# Designing a nanobody against an SDR family oxidoreductase

The target was an SDR family oxidoreductase from Pseudomonadota.

Target sequence: MSGRLSGKVALVTGAASGIGAATAALFAEHGATVIGLDRNAPAAADARLALVQGDITDGASVQALVADVLARHGRVDVLVNNAGADVFSDPLQLDDADWQRCLDLNLKGAWNLCKAVLPAMVAAGAGSIVNIASVHGHKIIPHAFPYPVAKHGLIGLTKALGIEYAARGIRVNSISPGLILVPRIEAWFAREPDARERQTALLPPGRIGTPQEVAYTALFLASDEARFINATDILIDGGRSQLYHE

Starting nanobody, numbered sequentially along the chain: ELQLVESGGGLVQAGGSLTVSCAASGFTSNIYRVGWSRQAPGKERELVAAIDEFYGPSYADTVKGRFTISRDNAKNTLYLQMNSLKPEDTAMYYCAAEKGGDEDKDYYGFDYWGQGTQVTVSG

Modelled complex:
């Protein structure tokens, strides 16, 4: 299994669980040195994967973390912005703090990381940034407010930075997952078994997506195989968003 | 802070019906899920029914077809309609809610709980 990321240094946020953990592990399997950032980072036990505690919403902390990565490893070739959180509220009940938290976690935090790694990528003339957005950056179901605003913004950030830095050898793309079987969804289905059946019935393939399936798309976008793919978003939702009538 | 107050418990004959209510007060935005759990004497607390904001209602197998969960958003009130009651349904019934917005939450569970209302089914 030759490494599609051999010799590369990758930074992955939200790497302690779910899609981020699967992405970090897959990148390490493909030869990358991986630094995972998570607010609740337990000790990592992989030769090529280190977990570091951090908060993406703290711009100064992010700058210091990236400076340390550069001091230790000399480069950052790939950034995966995966950290975020669902924030859902009745619009008239949403307070300003939760509005700001939604934007900070799901949009501004990704920019904090981009801002920190871009100088080194520019100096190297190469880099790949992959932002984990959401199907909610495309299609909306009721009761999702304000989360879709942040995810549309993240797709906008992807396009803007992809165009701005293309001439300097940097690609910026996003992935928009639908329903993915992350630990919280597994716990939900374990407690409410009929929920799995109902959710599965809504998906055209008749099944829920996996964190590994998202990770493979991130791997492709991070690799030199995707060198003409820039400023775009890839939906991974089993076709759910294309269904005319549900 | 979100506060949950149950009402409507009482004594009912087997085969009868009862509605319990839960009034929510104190604004907490970002509430994903609301539901009912129950605890019989000497037993563990168990989930009875819940409404997920996206995914709709769900029910424990022991109450499916007999109990209906609903809510009235205008009144911030959650209801549990209990029909065809059995002595085994005798328990303290608790209203509960789950807060969203924690990026590191791998657990599925309620964060806020009411004081409970007693339902006793005789016969």
């Amino acid at each position: 299994m030759s490494g599609r990321l051999s010799g590369k240094v990758a930074l992955v946020t939200g790497a302690a669980s779910g899609i981020g953990a699967a992405t970090a592990a897959l990148f390490a399997e493909h030869g990358a040195t991986v630094i995972g950032l998570d607010r609740n980072a337990p000790a990592a036990a992989d030769a090529r994967l280190a977990l570091v505690q951090g908060d993406i919403t703290d711009g100064a902390s992010v700058q210091a973390l990236v400076a340390d990565v550069l001091a230790r490893h000399g480069r950052v070739d790939v950034l995966v912005n995966n950290a975020g959180a669902d924030v859902f509220s009745d619009p008239l009940q949403l307070d300003d703090a939760d509005w700001q938290r939604c934007l900070d976690l799901n949009l501004k935090g990704a920019w904090n990381l981009c801002k920190a790694v871009l100088p080194a990528m520019v100096a190297a003339g190469a880099g790949s940034i992959v932002n984990i957005a959401s199907v909610h950056g495309h299609k909306i179901i009721p009761h999702a407010f304000p989360y879709p605003v942040a995810k549309h913004g993240l797709i906008g950030l992807t396009k803007a930075l992809g165009i701005e830095y293309a001439a300097r050898g940097i690609r910026v793309n996003s992935i928009s997952p639908g329903l993915i079987l992350v630990p919280r969804i597994e716990a939900w289905f374990a407690r409410e078994p009929d929920a799995r059946e109902r959710q599965t019935a809504l998906l055209p393939p008749g099944r829920i997506g996996t964190p590994q399936e998202v990770a493979y798309t991130a791997l492709f976008l991070a690799s030199d195989e995707a060198r003409f793919i820039n400023a775009t978003d890839i939906l991974i939702d089993g076709g759910r968003s294309q269904l005319y009538h549900e | 802070e979100l506060q949950l107050v149950e009402s409507g418990g009482g004594l009912v004959q087997a085969g009868g019906s009862l509605t319990v209510s839960c009034a929510a007060s104190g604004f907490t935005s970002n509430i994903y899920r609301v539901g009912w759990s129950r605890q019989a004497p000497g037993k563990e607390r168990e989930l009875v029914a819940a409404i997920d904001e996206f995914y709709g209602p769900s029910y424990a197998d022991t109450v499916k077809g007999r109990f209906t969960i609903s809510r009235d958003n205008a009144k911030n009130t959650l209801y549990l309609q209990m029909n065809s009651l059995k002595p085994e349904d005798t328990a303290m019934y608790y209203c509960a809610a789950e807060k969203g917005g924690d990026e590191d939450k791998d657990y599925y569970g309620f964060d806020y709980w009411g004081q409970g209302t007693q339902v006793t089914v005789s016969g």

All structures and outcomes here were predicted by computation, not measured.

## The polar contacts of CDR1 and CDR3

Trial 1 made the replacements G101Y + K105E in CDR3. The backbone of Gly101 had hydrogen-bonded to target Asp86 and Arg101, while Lys105 grazed target Arg184. The variant ranked lower than the starting design, which remained the incumbent. No reliable binding pose emerged. Tyrosine may have crowded a close backbone approach, but neither replacement was tested alone.

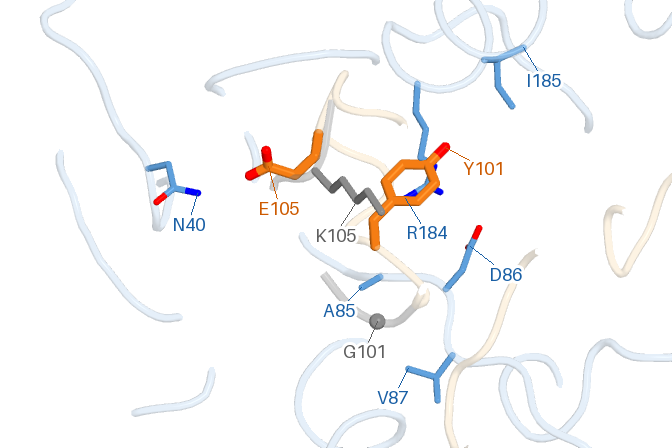
G101Y + K105E overlaid on the incumbent's pose, with old side chains in gray, new ones in orange and target residues, including Asp86 and Arg184, in blue. These views use one predicted model apiece and draw its polar contacts as dashes; the description keeps to bonds found in a majority of the models.

Trial 2 introduced S29D in CDR1, where serine had rested against target Leu94 and hydrogen-bonded to target Asp98. It ranked lower, and its placement on the target was uncertain. A carboxylate so near Asp98 was probably repelled.

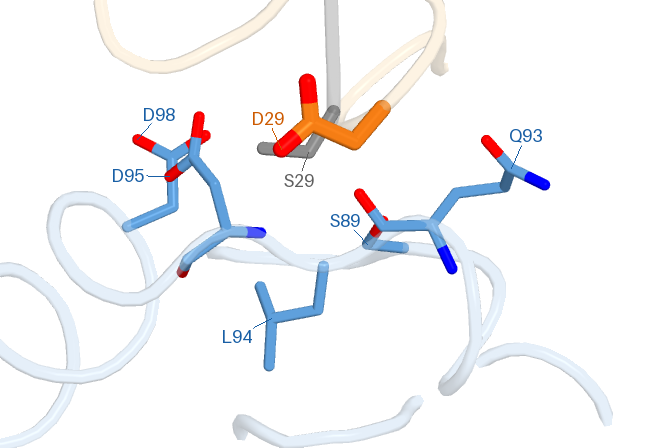
S29D overlaid on the incumbent's pose, near target Leu94, Asp95 and Asp98.

Trial 3 combined N30G + D106P. Asn30 had touched target Val87 and hydrogen-bonded to Phe88 and Ser89; Asp106 had hydrogen-bonded to target Ser17 and lain against Pro183. The pair ranked lower and gave no dependable pose. Both replacements removed polar side chains and changed backbone freedom, so either could have been responsible.

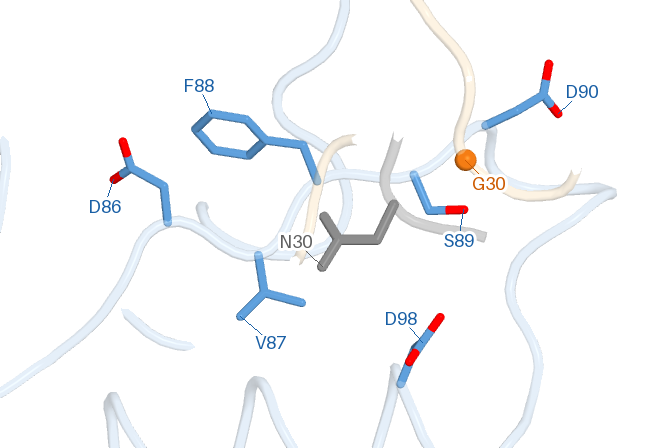
N30G beside target Val87, Phe88 and Ser89.

In trial 4, D102W replaced a CDR3 aspartate that only brushed target Ala85. The design ranked lower. It could not be placed with confidence, leaving no contacts to explain the result.

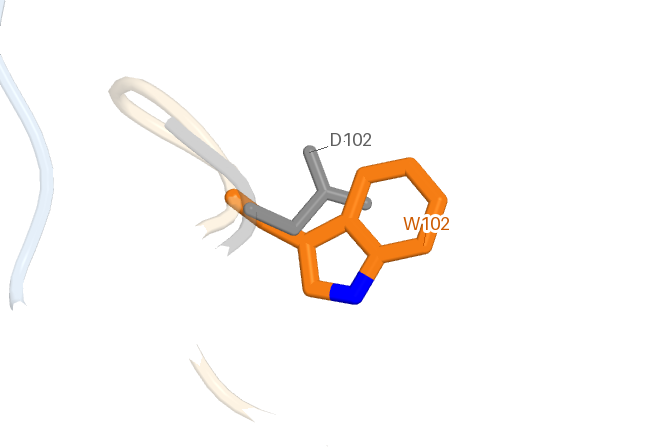
D102W, with no target residue near enough to be drawn.

## CDR1 and CDR2 around target Phe88

Trial 5 made E53I in CDR2, where glutamate had leaned on target His143. This variant ranked far higher and became the incumbent. Ile53 kept that contact and also reached target Phe88, suggesting that a branched hydrocarbon suited this aromatic surface better than a charge, which is costly to remove from water. Nearby, binder Asn30 lost its contacts with target Val87 and Ser89 but gained a backbone hydrogen bond to Phe88.

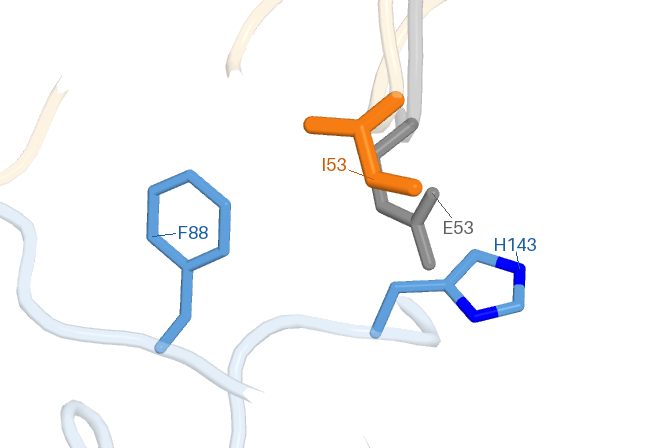
E53I beside target Phe88 and His143.

Trial 6 tested I31L at a CDR1 position in marginal contact with target Phe88. The result ranked lower. Leucine touched the ring just as lightly, and binder Glu103 lost its packing against target Leu105. The local contacts offered no clear explanation.

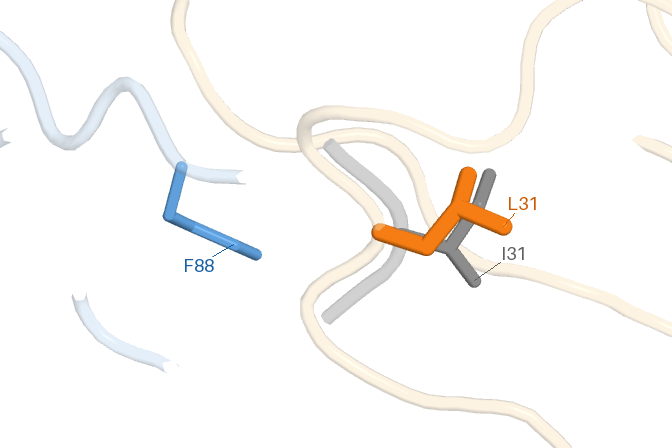
I31L near target Phe88.

Trial 7 paired N30I + F54L. Asn30 had hydrogen-bonded to target Asp98 and the Phe88 backbone, while Phe54 lay against target Phe88, Ile141 and Ala144. The pair ranked higher, and both were carried forward. Ile30 packed against target Val87 and Asp98, while Leu54 kept the phenylalanine's partners and took over the target His143 contact from Ile53. Binder Tyr32 now hydrogen-bonded to the backbone of target Asp86. Aliphatic side chains may have fitted this patch better, though the credit could not be divided.

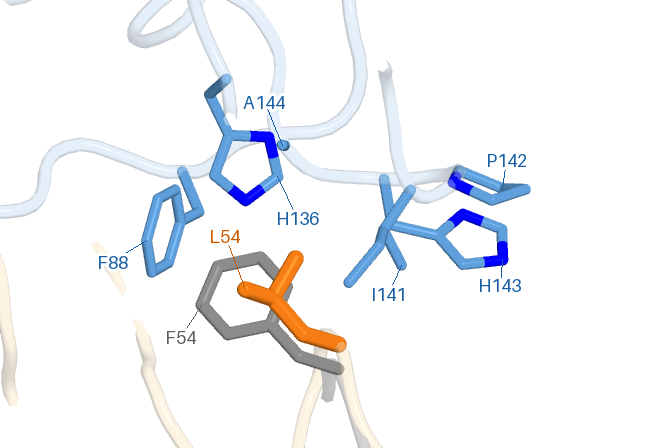
F54L among target Phe88, Ile141, His143 and Ala144.

## The flanks of CDR1 and CDR2

Trial 8 introduced A50N, where alanine had just reached target Glu192. It ranked lower than the incumbent. Asparagine added no firm contact, and the salt bridge from binder Arg33 to Glu192 disappeared, along with packing against target Trp188 and Asp194. The larger side chain probably displaced its neighbours.

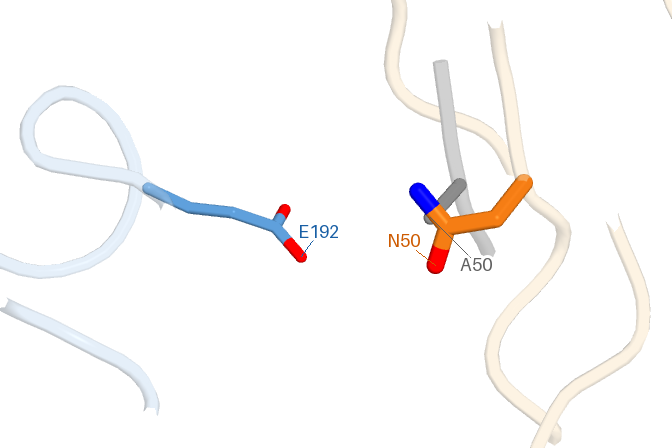
A50N near target Glu192.

Trial 9 made Y32G + L54F. Besides its hydrogen bond, Tyr32 had packed against target Asp86, Phe88 and Arg184; Leu54 had touched target Phe88, Ile141, His143 and Ala144. This combination ranked far lower. Gly32 held no lasting contact, and Phe54 ceded His143 to binder Ile53. Losing the tyrosine seemed the likelier cause, since earlier incumbents had carried Phe54, but the trial did not isolate it.

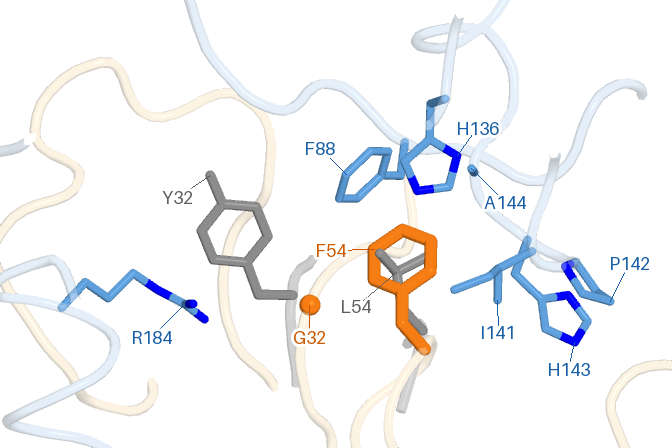
Y32G + L54F with target Phe88, Ile141, His143 and Arg184.

In trial 10, F27N changed a CDR1 residue that had no persistent contact with the target. The variant ranked far lower. Asn27 grazed target Asp95, its loop neighbours formed new hydrogen bonds to target Gln93, Asp95 and Ser89, and binder Ile30 left target Val87. Phenylalanine at this position often anchors CDR1 to the nanobody core, so its removal plausibly reshaped the loop.

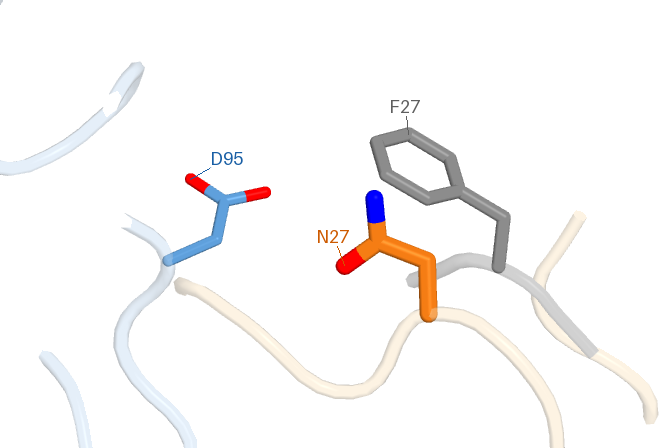
F27N near target Asp95.

## The helix bearing target Trp188

Trial 11 tested Y108G in CDR3. The tyrosine had lain across target Ala187, Trp188 and Arg191 and hydrogen-bonded to Glu192. Without it, the design ranked far lower. Gly108 only skimmed Ala187 and Arg191, and binder Tyr32 lost its hydrogen bond to target Asp86. The ring apparently supplied broad packing against the helix and may have steadied the neighbouring loops.

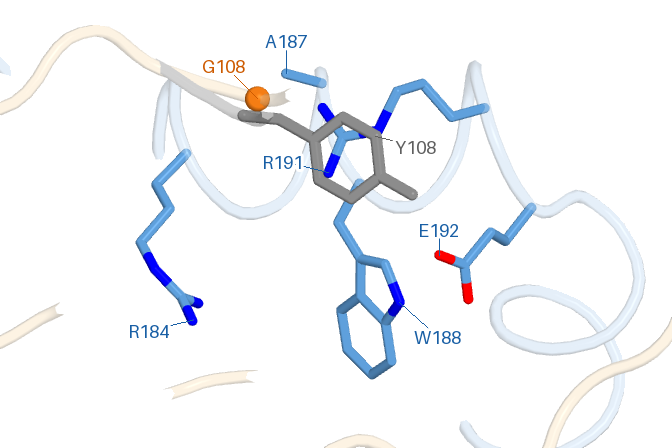
Y108G beside target Ala187, Trp188, Arg191 and Glu192.

Trial 12 made D52A in CDR2, where aspartate had pressed against target Trp188. It ranked higher and became the incumbent. Ala52 retained that contact, and the backbone of binder Tyr55 gained a hydrogen bond to target Gln199. Target Arg184 lost a salt bridge with binder Glu98, but was also no longer close to the like charge of binder Arg33. A methyl group probably suited the tryptophan ring better than a partly buried carboxylate.

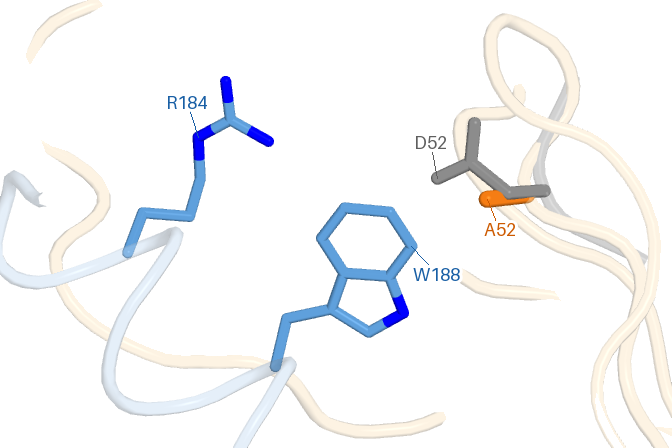
D52A near target Arg184 and Trp188.

## The surface near target Asp86 and His136

Trial 13 introduced Y32R. Tyrosine had covered target Asp86 and Phe88 while hydrogen-bonding to the Asp86 backbone. The replacement ranked far lower. Arg32 formed a salt bridge with Asp86, but gave up Phe88 and sat against the positively charged target Arg184. Lost aromatic packing and repulsion likely outweighed the new ion pair.

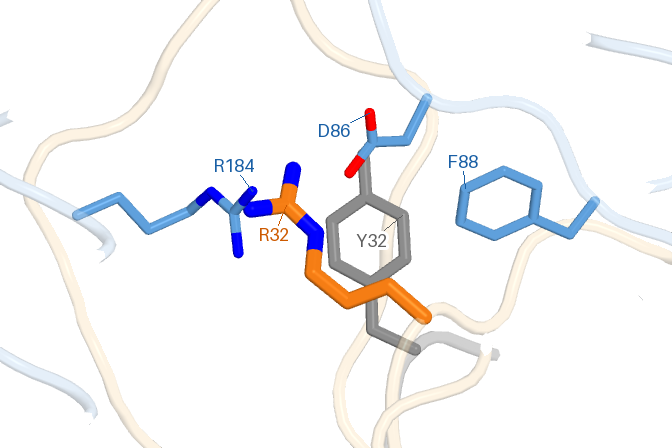
Y32R among target Asp86, Phe88 and Arg184.

Trial 14 combined L54Y + D102E. Leu54 had nestled against target Phe88, Ile141 and Ala144, while Asp102 lightly touched target Ala85 and Arg101. Together the replacements ranked far lower. Tyr54 kept the leucine's partners and hydrogen-bonded to target His136, and Glu102 stayed peripheral. However, binder Ile30 parted from target Phe88, and binder Ala52 from target Trp188. The larger ring may have shifted the loops, although an effect of Glu102 could not be excluded.

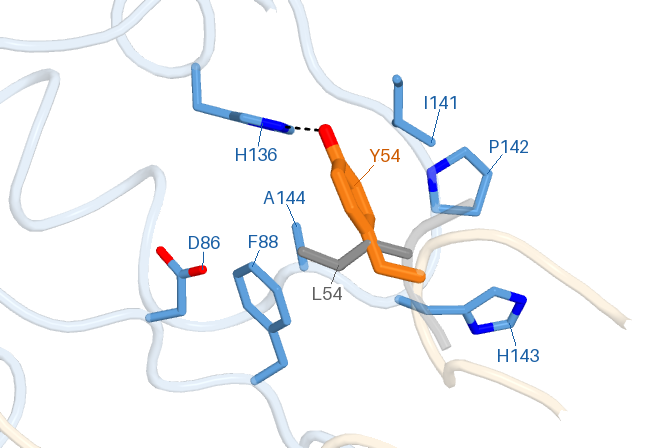
L54Y among target Phe88, His136, Ile141 and Ala144.

## The whole interface

The best design came from trial 12. It carried N30I + D52A + E53I + F54L and ranked far higher than the start, with a confidently predicted interface.

Final sequence: ELQLVESGGGLVQAGGSLTVSCAASGFTSIIYRVGWSRQAPGKERELVAAIAILYGPSYADTVKGRFTISRDNAKNTLYLQMNSLKPEDTAMYYCAAEKGGDEDKDYYGFDYWGQGTQVTVSG

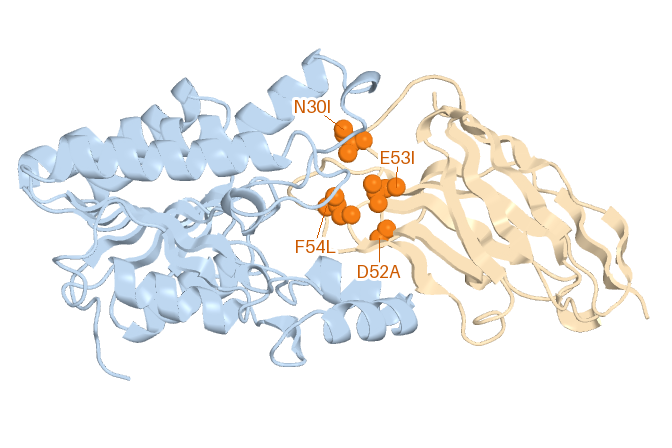
The final complex, with the target in pale blue, the binder in pale orange and side chains that differ from the start as orange spheres.

The predictions favored nonpolar side chains around target Phe88 and Trp188. The clearest cases were isoleucine at binder position 53 and alanine at 52, each replacing an acid. Ile30 and Leu54 were favored as a pair. Binder positions 32 and 108 were best served by tyrosine, one facing target Asp86 and Phe88 and the other the Trp188 helix, while binder Phe27 appeared to support CDR1 from behind. Around this core, the modelled complex kept salt bridges from binder Arg33, Lys64 and Glu103 to target Glu192, Asp194 and Arg39, respectively.

In the binder, the predictions disfavored aspartate at 29, leucine at 31, arginine at 32, asparagine at 27 or 50, tryptophan at 102 and glycine at 108. Across the series, they favored preserving the packing around target Val87, Phe88 and Trp188 over gaining a hydrogen bond or salt bridge at its expense.